Side-chain swaps in a minibinder against a DUF3263 protein

A helical tryptophan is the landmark of this site on the DUF3263 domain-containing protein from Mycobacteriales. The site also takes in a short helix where acidic side chains mix with aromatic and aliphatic ones. All structures and binding effects here are computed by structure prediction, and none is measured.

Target: MRDTVPNNLDQAILTFGQAWWRYGGGSDEDIYVEFGMSARSYFERLRALLDGQAGASLDEQTRGQMHAICLRRLH

Starting binder, 94 residues: SEELDAAFARLEELFDSEDLDNIQAAIVEFNASGKKKSEEEIREQAARILEALGEPDDREKGEAVFRYVLIRHRLHRADYGGKTDEERVAEAAQ

Structure prediction before any mutation:
Amino acid sequence: MRDTVPNNLDQAILTFGQAWWRYGGGSDEDIYVEFGMSARSYFERLRALLDGQAGASLDEQTRGQMHAICLRRLH
Amino acid sequence: SEELDAAFARLEELFDSEDLDNIQAAIVEFNASGKKKSEEEIREQAARILEALGEPDDREKGEAVFRYVLIRHRLHRADYGGKTDEERVAEAAQ
């Protein structure tokens, strides 16, 4: 298991989150189309990335906004 | 879609989570330009994926990956109309 460096999928998840957080994080359909995964799976993975080393590269304000989106979409 | 779910379930039977992540990343990259890909290009992408995973001669895995890439590309084209990610964001801002 590799948990020290984000893989290409992890980077794509972060990039999508950065593009869409101002618009609610992306619709369920857009997420399914983009990643082939449920919104729940996507936001669970995004939250984990934001909490980990990959999220440390984001400025604090953006990371906080994206994290808040994850919490709202996971309810 | 039922077709996409079934195709992914087939991949889950054949590949571990690391391989599934790599397959997904390759497809995201493949679709990112917004350009329509021919069936031949989709077949070539599936072959590249299998080769990268060390499985170039596994017909069952190859068929599963090809089907999944095809469905993902078709779905992406139907929803985005050939638009780049940048164009989609610009439209959403209106």

At the start, binder helix 1 meets target Y32, and helix 2 lies against target N7 to L9 and F35. Helix 4 follows target Y32 to G36, while helix 5 covers target W20 and Y23. Each candidate is made from, and compared with, the best design so far, called the incumbent.

Candidate 1. The swap Y80→R, in helix 4, is predicted to be beneficial. The tyrosine rests against target V33, whereas the arginine holds no lasting contact, so direct contacts do not explain the gain. A positive charge may suit the acidic neighbourhood of target D30 and E34. This candidate becomes the incumbent.

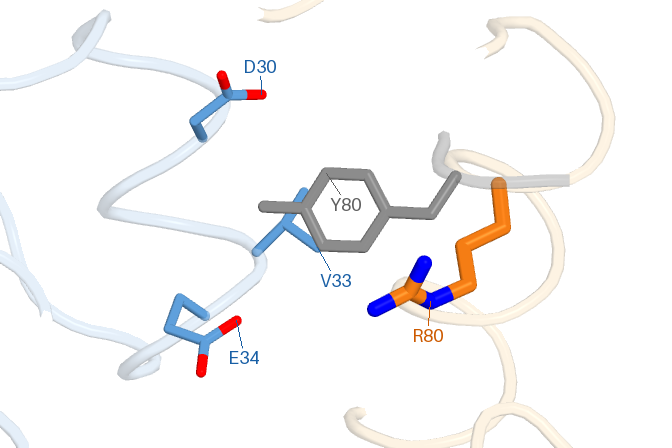
Y80→R beside target D30, V33 and E34, with the old side chain gray, the new one orange and target residues blue. The close-ups each come from a single predicted structure, whose polar contacts are dashed; the text counts only contacts that most of the models share.

Candidate 2. Together, D21→M in helix 2 and A93→L in helix 5 are predicted to be strongly deleterious. Binder D21 hydrogen-bonds to target N7, touches L9 and forms a salt bridge with R45, while binder A93 meets target Y23. The variant cannot be placed reliably on the target. Losing the carboxylate is a plausible cause, but the larger leucine may share the blame. Neither swap is kept.

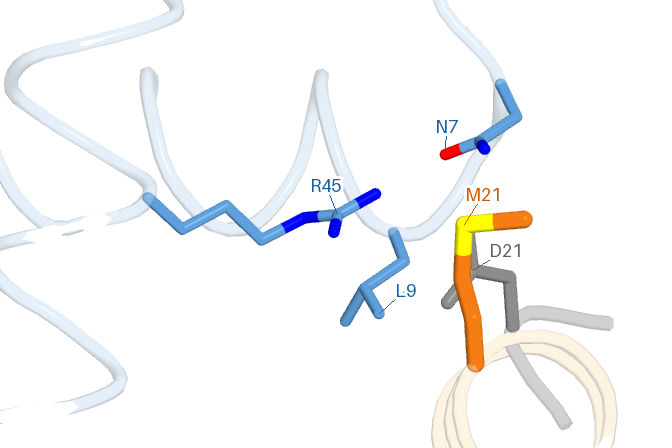
D21→M with target N7, L9 and R45.

Candidate 3. On its own, D21→I is predicted to be strongly deleterious, and it is dropped. No dependable binding arrangement emerges. Isoleucine could in principle lie against target L9, but it cannot replace the polar bonds to N7 and R45, which suggests that these matter more here than nonpolar surface.

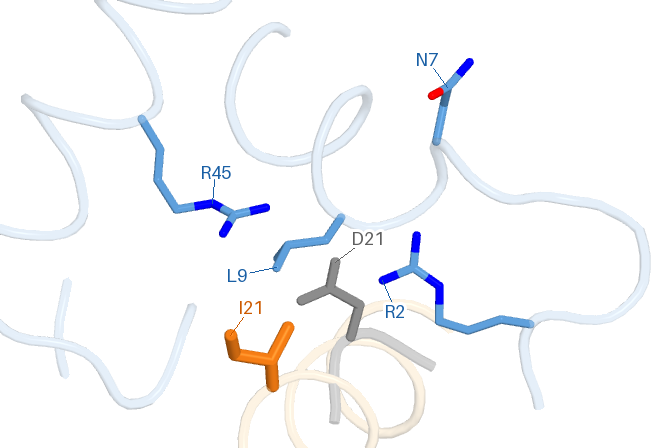
D21→I among target R2, N7, L9 and R45.

Candidate 4. The prediction for D19→S, also in helix 2, is neutral. Neither aspartate nor serine keeps hold of the target, which probably explains why this charge can go without cost. The incumbent stays, with D19.

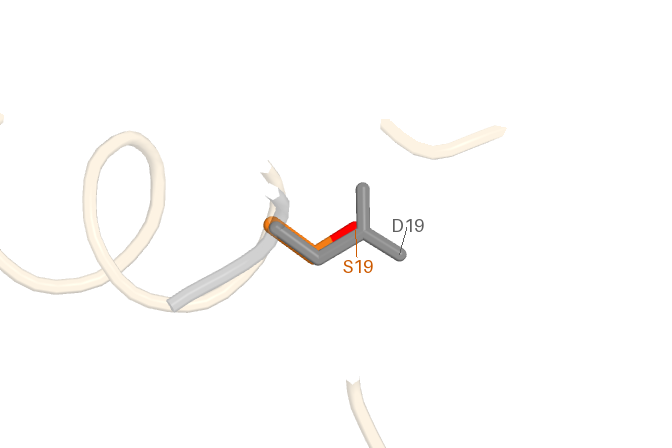
D19→S, with no target residue near enough to draw.

Candidate 5. Pairing R72→I in helix 4 with V89→A in helix 5 is predicted to be strongly deleterious. Binder R72 hydrogen-bonds to the backbone of target E34 and F35 and lies along F35 and G36, and binder V89 leans on target W20. Isoleucine has no side-chain donor and alanine offers the ring less surface, so either could account for the variant's uncertain placement. Both are discarded.

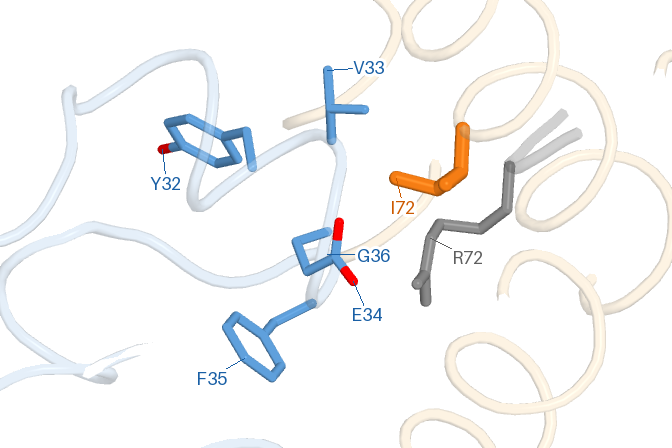
R72→I against target Y32 through G36.

Candidate 6. In helix 1, D5→Q is predicted to be strongly deleterious. The aspartate hydrogen-bonds to target Y32, and with glutamine the complex is no longer well defined. Glutamine can also accept a hydrogen bond, so the shorter reach or negative charge of aspartate may be what counts. D5 remains.

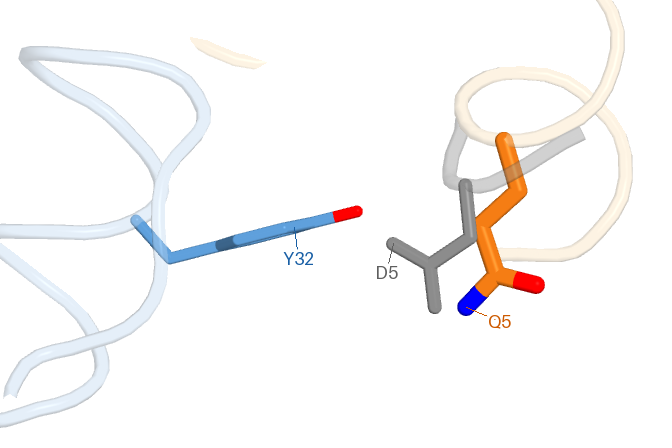
D5→Q next to target Y32.

Candidate 7. A strongly deleterious effect is predicted for R72→H combined with A92→M. The binder loses its clear placement, in which R72 grips the target backbone and A92, on helix 5, sits against target W20. Histidine is polar but may be too short to reach that backbone, and methionine may crowd the ring. These effects cannot be separated, and neither swap carries forward.

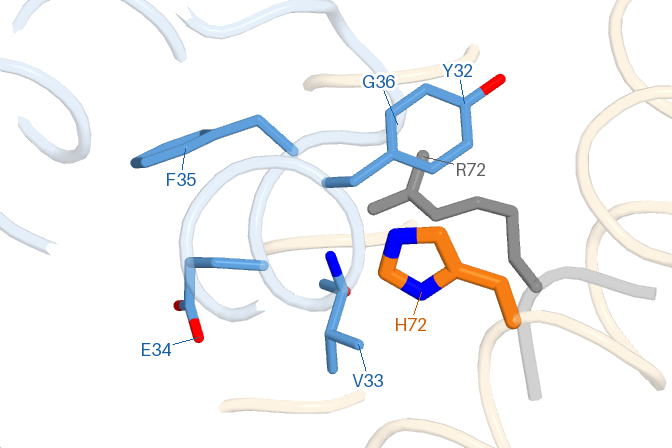
R72→H facing target Y32 through G36.

Candidate 8. Y68→D, in helix 4, is predicted to be strongly deleterious and is set aside. The tyrosine only grazes target F35 and G36, too little to explain why the variant finds no convincing fit. The ring may support the binder's own fold, or a new negative charge may be unwelcome near an acidic target surface.

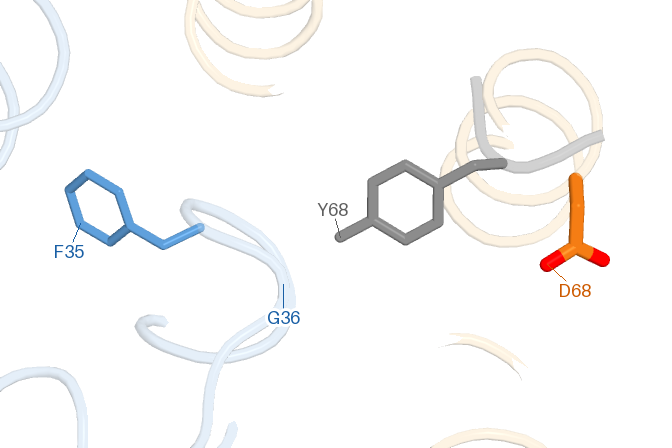
Y68→D near target F35 and G36, with the variant superposed on the earlier design's pose.

Candidate 9. For D5→Y, the predicted effect is strongly deleterious. A bulky ring replaces the carboxylate that bonds to target Y32, and the binder's position becomes uncertain. Glutamine and tyrosine are both longer and uncharged, so the position appears to prefer a compact acid. The incumbent stands.

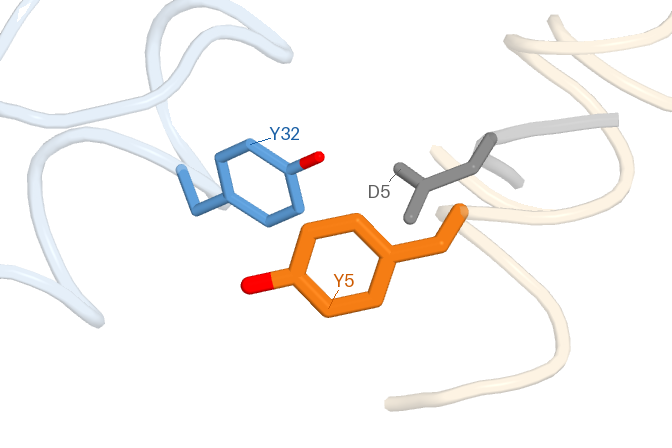
D5→Y next to target Y32.

Candidate 10. V89→E, in helix 5, is predicted to be deleterious. Glutamate still lies against target W20, as valine does, so the cost probably comes from holding a charged group, which prefers water, beside a largely nonpolar ring. Valine is retained.

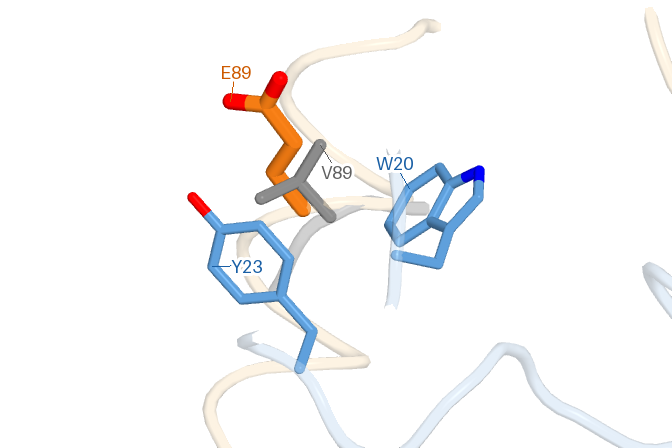
V89→E with target W20 and Y23.

Candidate 11. The helix 4 swap H76→R comes out strongly deleterious in the prediction. Histidine fits against target V33, while the arginine variant has no trustworthy binding geometry. The longer side chain may lack room, however attractive the nearby target acids might be. H76 stays.

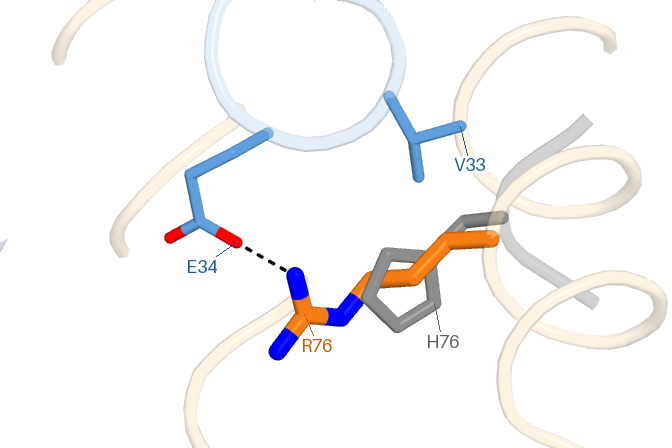
H76→R beside target V33 and E34.

Candidate 12. D85→M, in helix 5, is predicted to be strongly beneficial. The aspartate has no stable partner in the incumbent, and in the starting design it sits near the like charge of target E34. Methionine reaches target F16 and A19, so the gain plausibly comes from covering a nonpolar patch while shedding an ill-placed charge. Elsewhere, binder V28 now touches target E34, and binder R80 gains contacts that include a salt bridge to target D30 and packing against V33. This is the new incumbent.

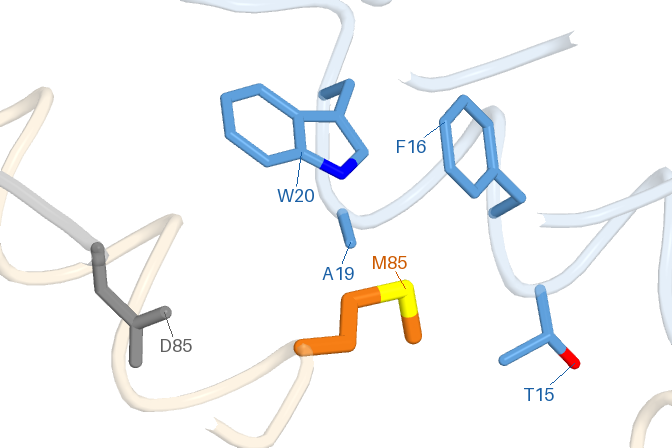
D85→M among target T15, F16, A19 and W20, with the old binder superposed on the new pose.

Candidate 13. Made together in helix 4, D79→R and R80→Y are predicted to be beneficial. Binder D79 sits close to the like charges of target E29 and D30, whereas R79 forms a salt bridge with D30 and lies along E29 and V33. The restored Y80 gives up arginine's salt bridges to target D30 and E34, but hydrogen-bonds to D30 and stays against V33. Nearby, binder H76 gains a hydrogen bond and binder R88 a salt bridge to target E34, and binder M85 extends to target W20. Binder V28 lets go of target E34, and binder L75 of target Y32 and V33. Turning repulsion into attraction at position 79 is a reasonable explanation, though neither swap is isolated. Both enter the incumbent.

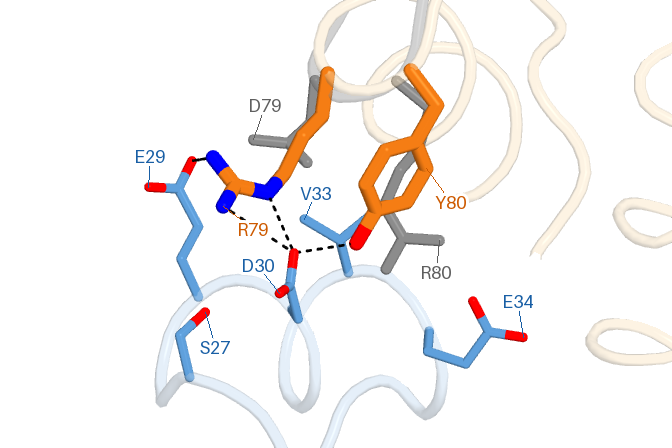
D79→R and R80→Y with target S27, E29, D30, V33 and E34.

Candidate 14. A deleterious effect is predicted for M85→W. Methionine spans target F16, A19 and W20, whereas tryptophan keeps F16 and picks up T15 at the expense of A19 and W20. A flexible chain seems to follow this patch better than a broad, rigid ring. M85 is kept.

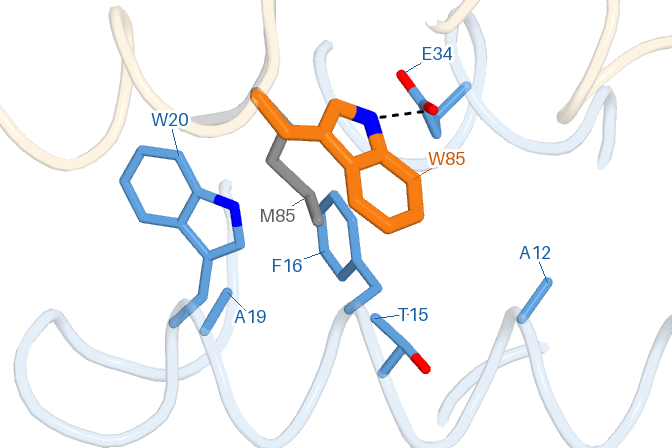
M85→W with target residues including T15, F16, A19 and W20.

Candidate 15. A92→R, near the end of helix 5, is predicted to be neutral. Both side chains lie against target W20 and Y23. Arginine's aliphatic stem may stand in for alanine while its charge stays in water. The incumbent keeps A92.

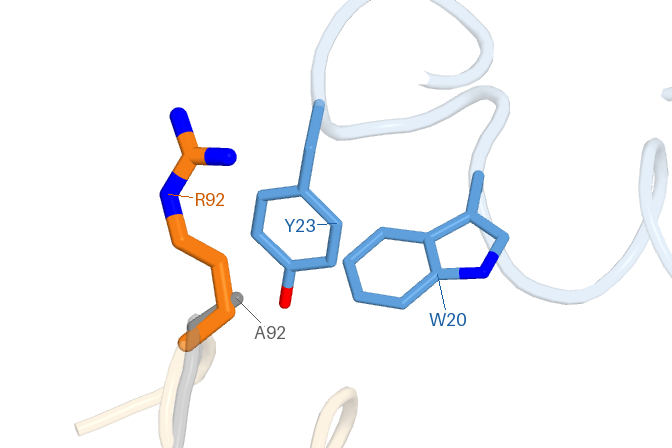
A92→R against target W20 and Y23.

Candidate 16. Combining D21→A with R72→L is predicted to be strongly deleterious. Binder A21 still touches target L9 but loses the bonds to N7 and R45. Binder L72 meets target V33 and G36 without arginine's backbone hydrogen bonds, and binder Q24 slips off target L9. Nonpolar contact appears a poor substitute for these polar links, although each swap's share is unknown. Neither is adopted.

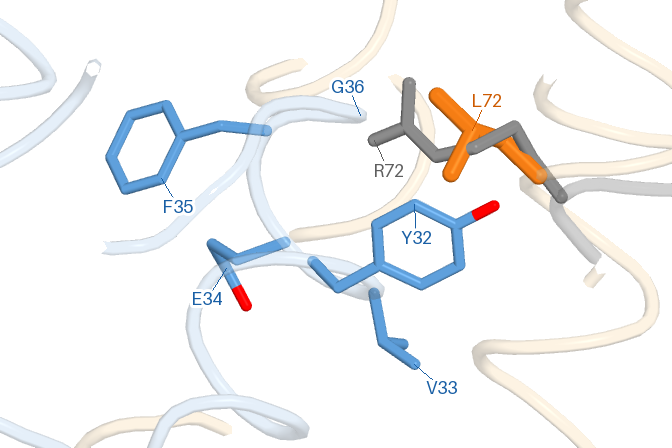
R72→L alongside target Y32 through G36.

Candidate 17. With V28→I, in helix 2, the predicted effect is neutral. Isoleucine keeps valine's contact with target F35 and also reaches A12, but the added surface is apparently too small to matter. Valine stays.

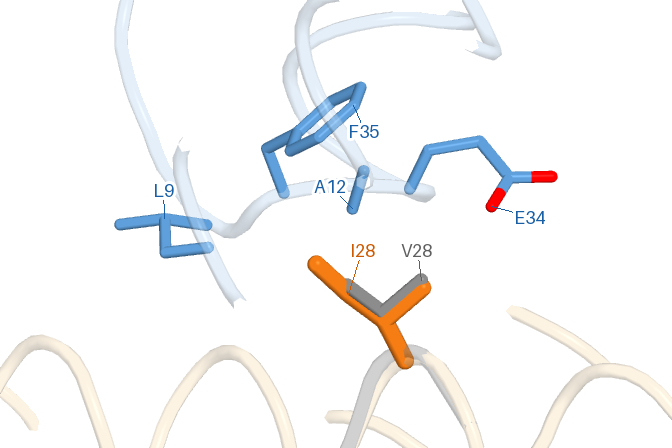
V28→I among target L9, A12, E34 and F35.

The best design overall is candidate 13. It differs from the start by D79→R and D85→M, since position 80 returns to tyrosine. Its interface is modelled with confidence, and its predicted binding is far better than that of the starting design.

Final binder: SEELDAAFARLEELFDSEDLDNIQAAIVEFNASGKKKSEEEIREQAARILEALGEPDDREKGEAVFRYVLIRHRLHRARYGGKTMEERVAEAAQ

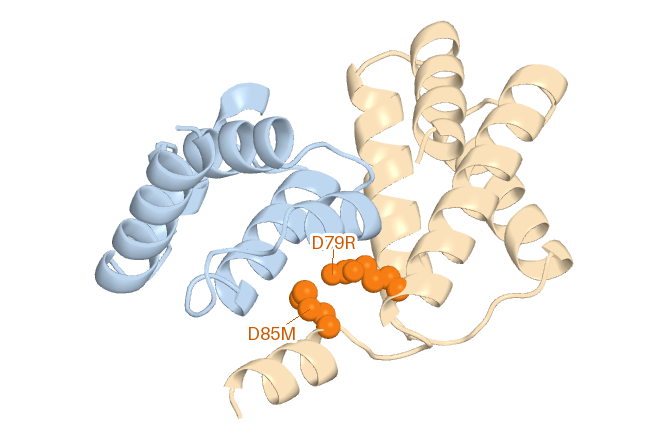
The whole final complex, with the target pale blue, the binder pale orange and side chains that differ from the start as orange spheres.

The predictions favor a binder that keeps its polar anchors: D5 for target Y32, D21 for target N7 and R45, and R72 for the backbone of target E34 and F35. Single swaps support the aspartates, while the case for R72 rests on its contacts and on paired swaps. Binder Y68 and H76 are also best left in place.

Around target F16, A19 and W20, the predictions favor nonpolar side chains of moderate size, with a flexible methionine at binder position 85 and valine at 89. Facing target E29, D30 and E34, they favor positive charge and hydrogen-bond donors, as in binder R79 with Y80. Binder positions 19, 28 and 92 tolerate the swaps tried, without gain. The choices to avoid are acids at binder positions 68, 85 and 89 and probably 79, tryptophan at 85, arginine at 76, longer uncharged residues at 5, and nonpolar replacements for the anchors.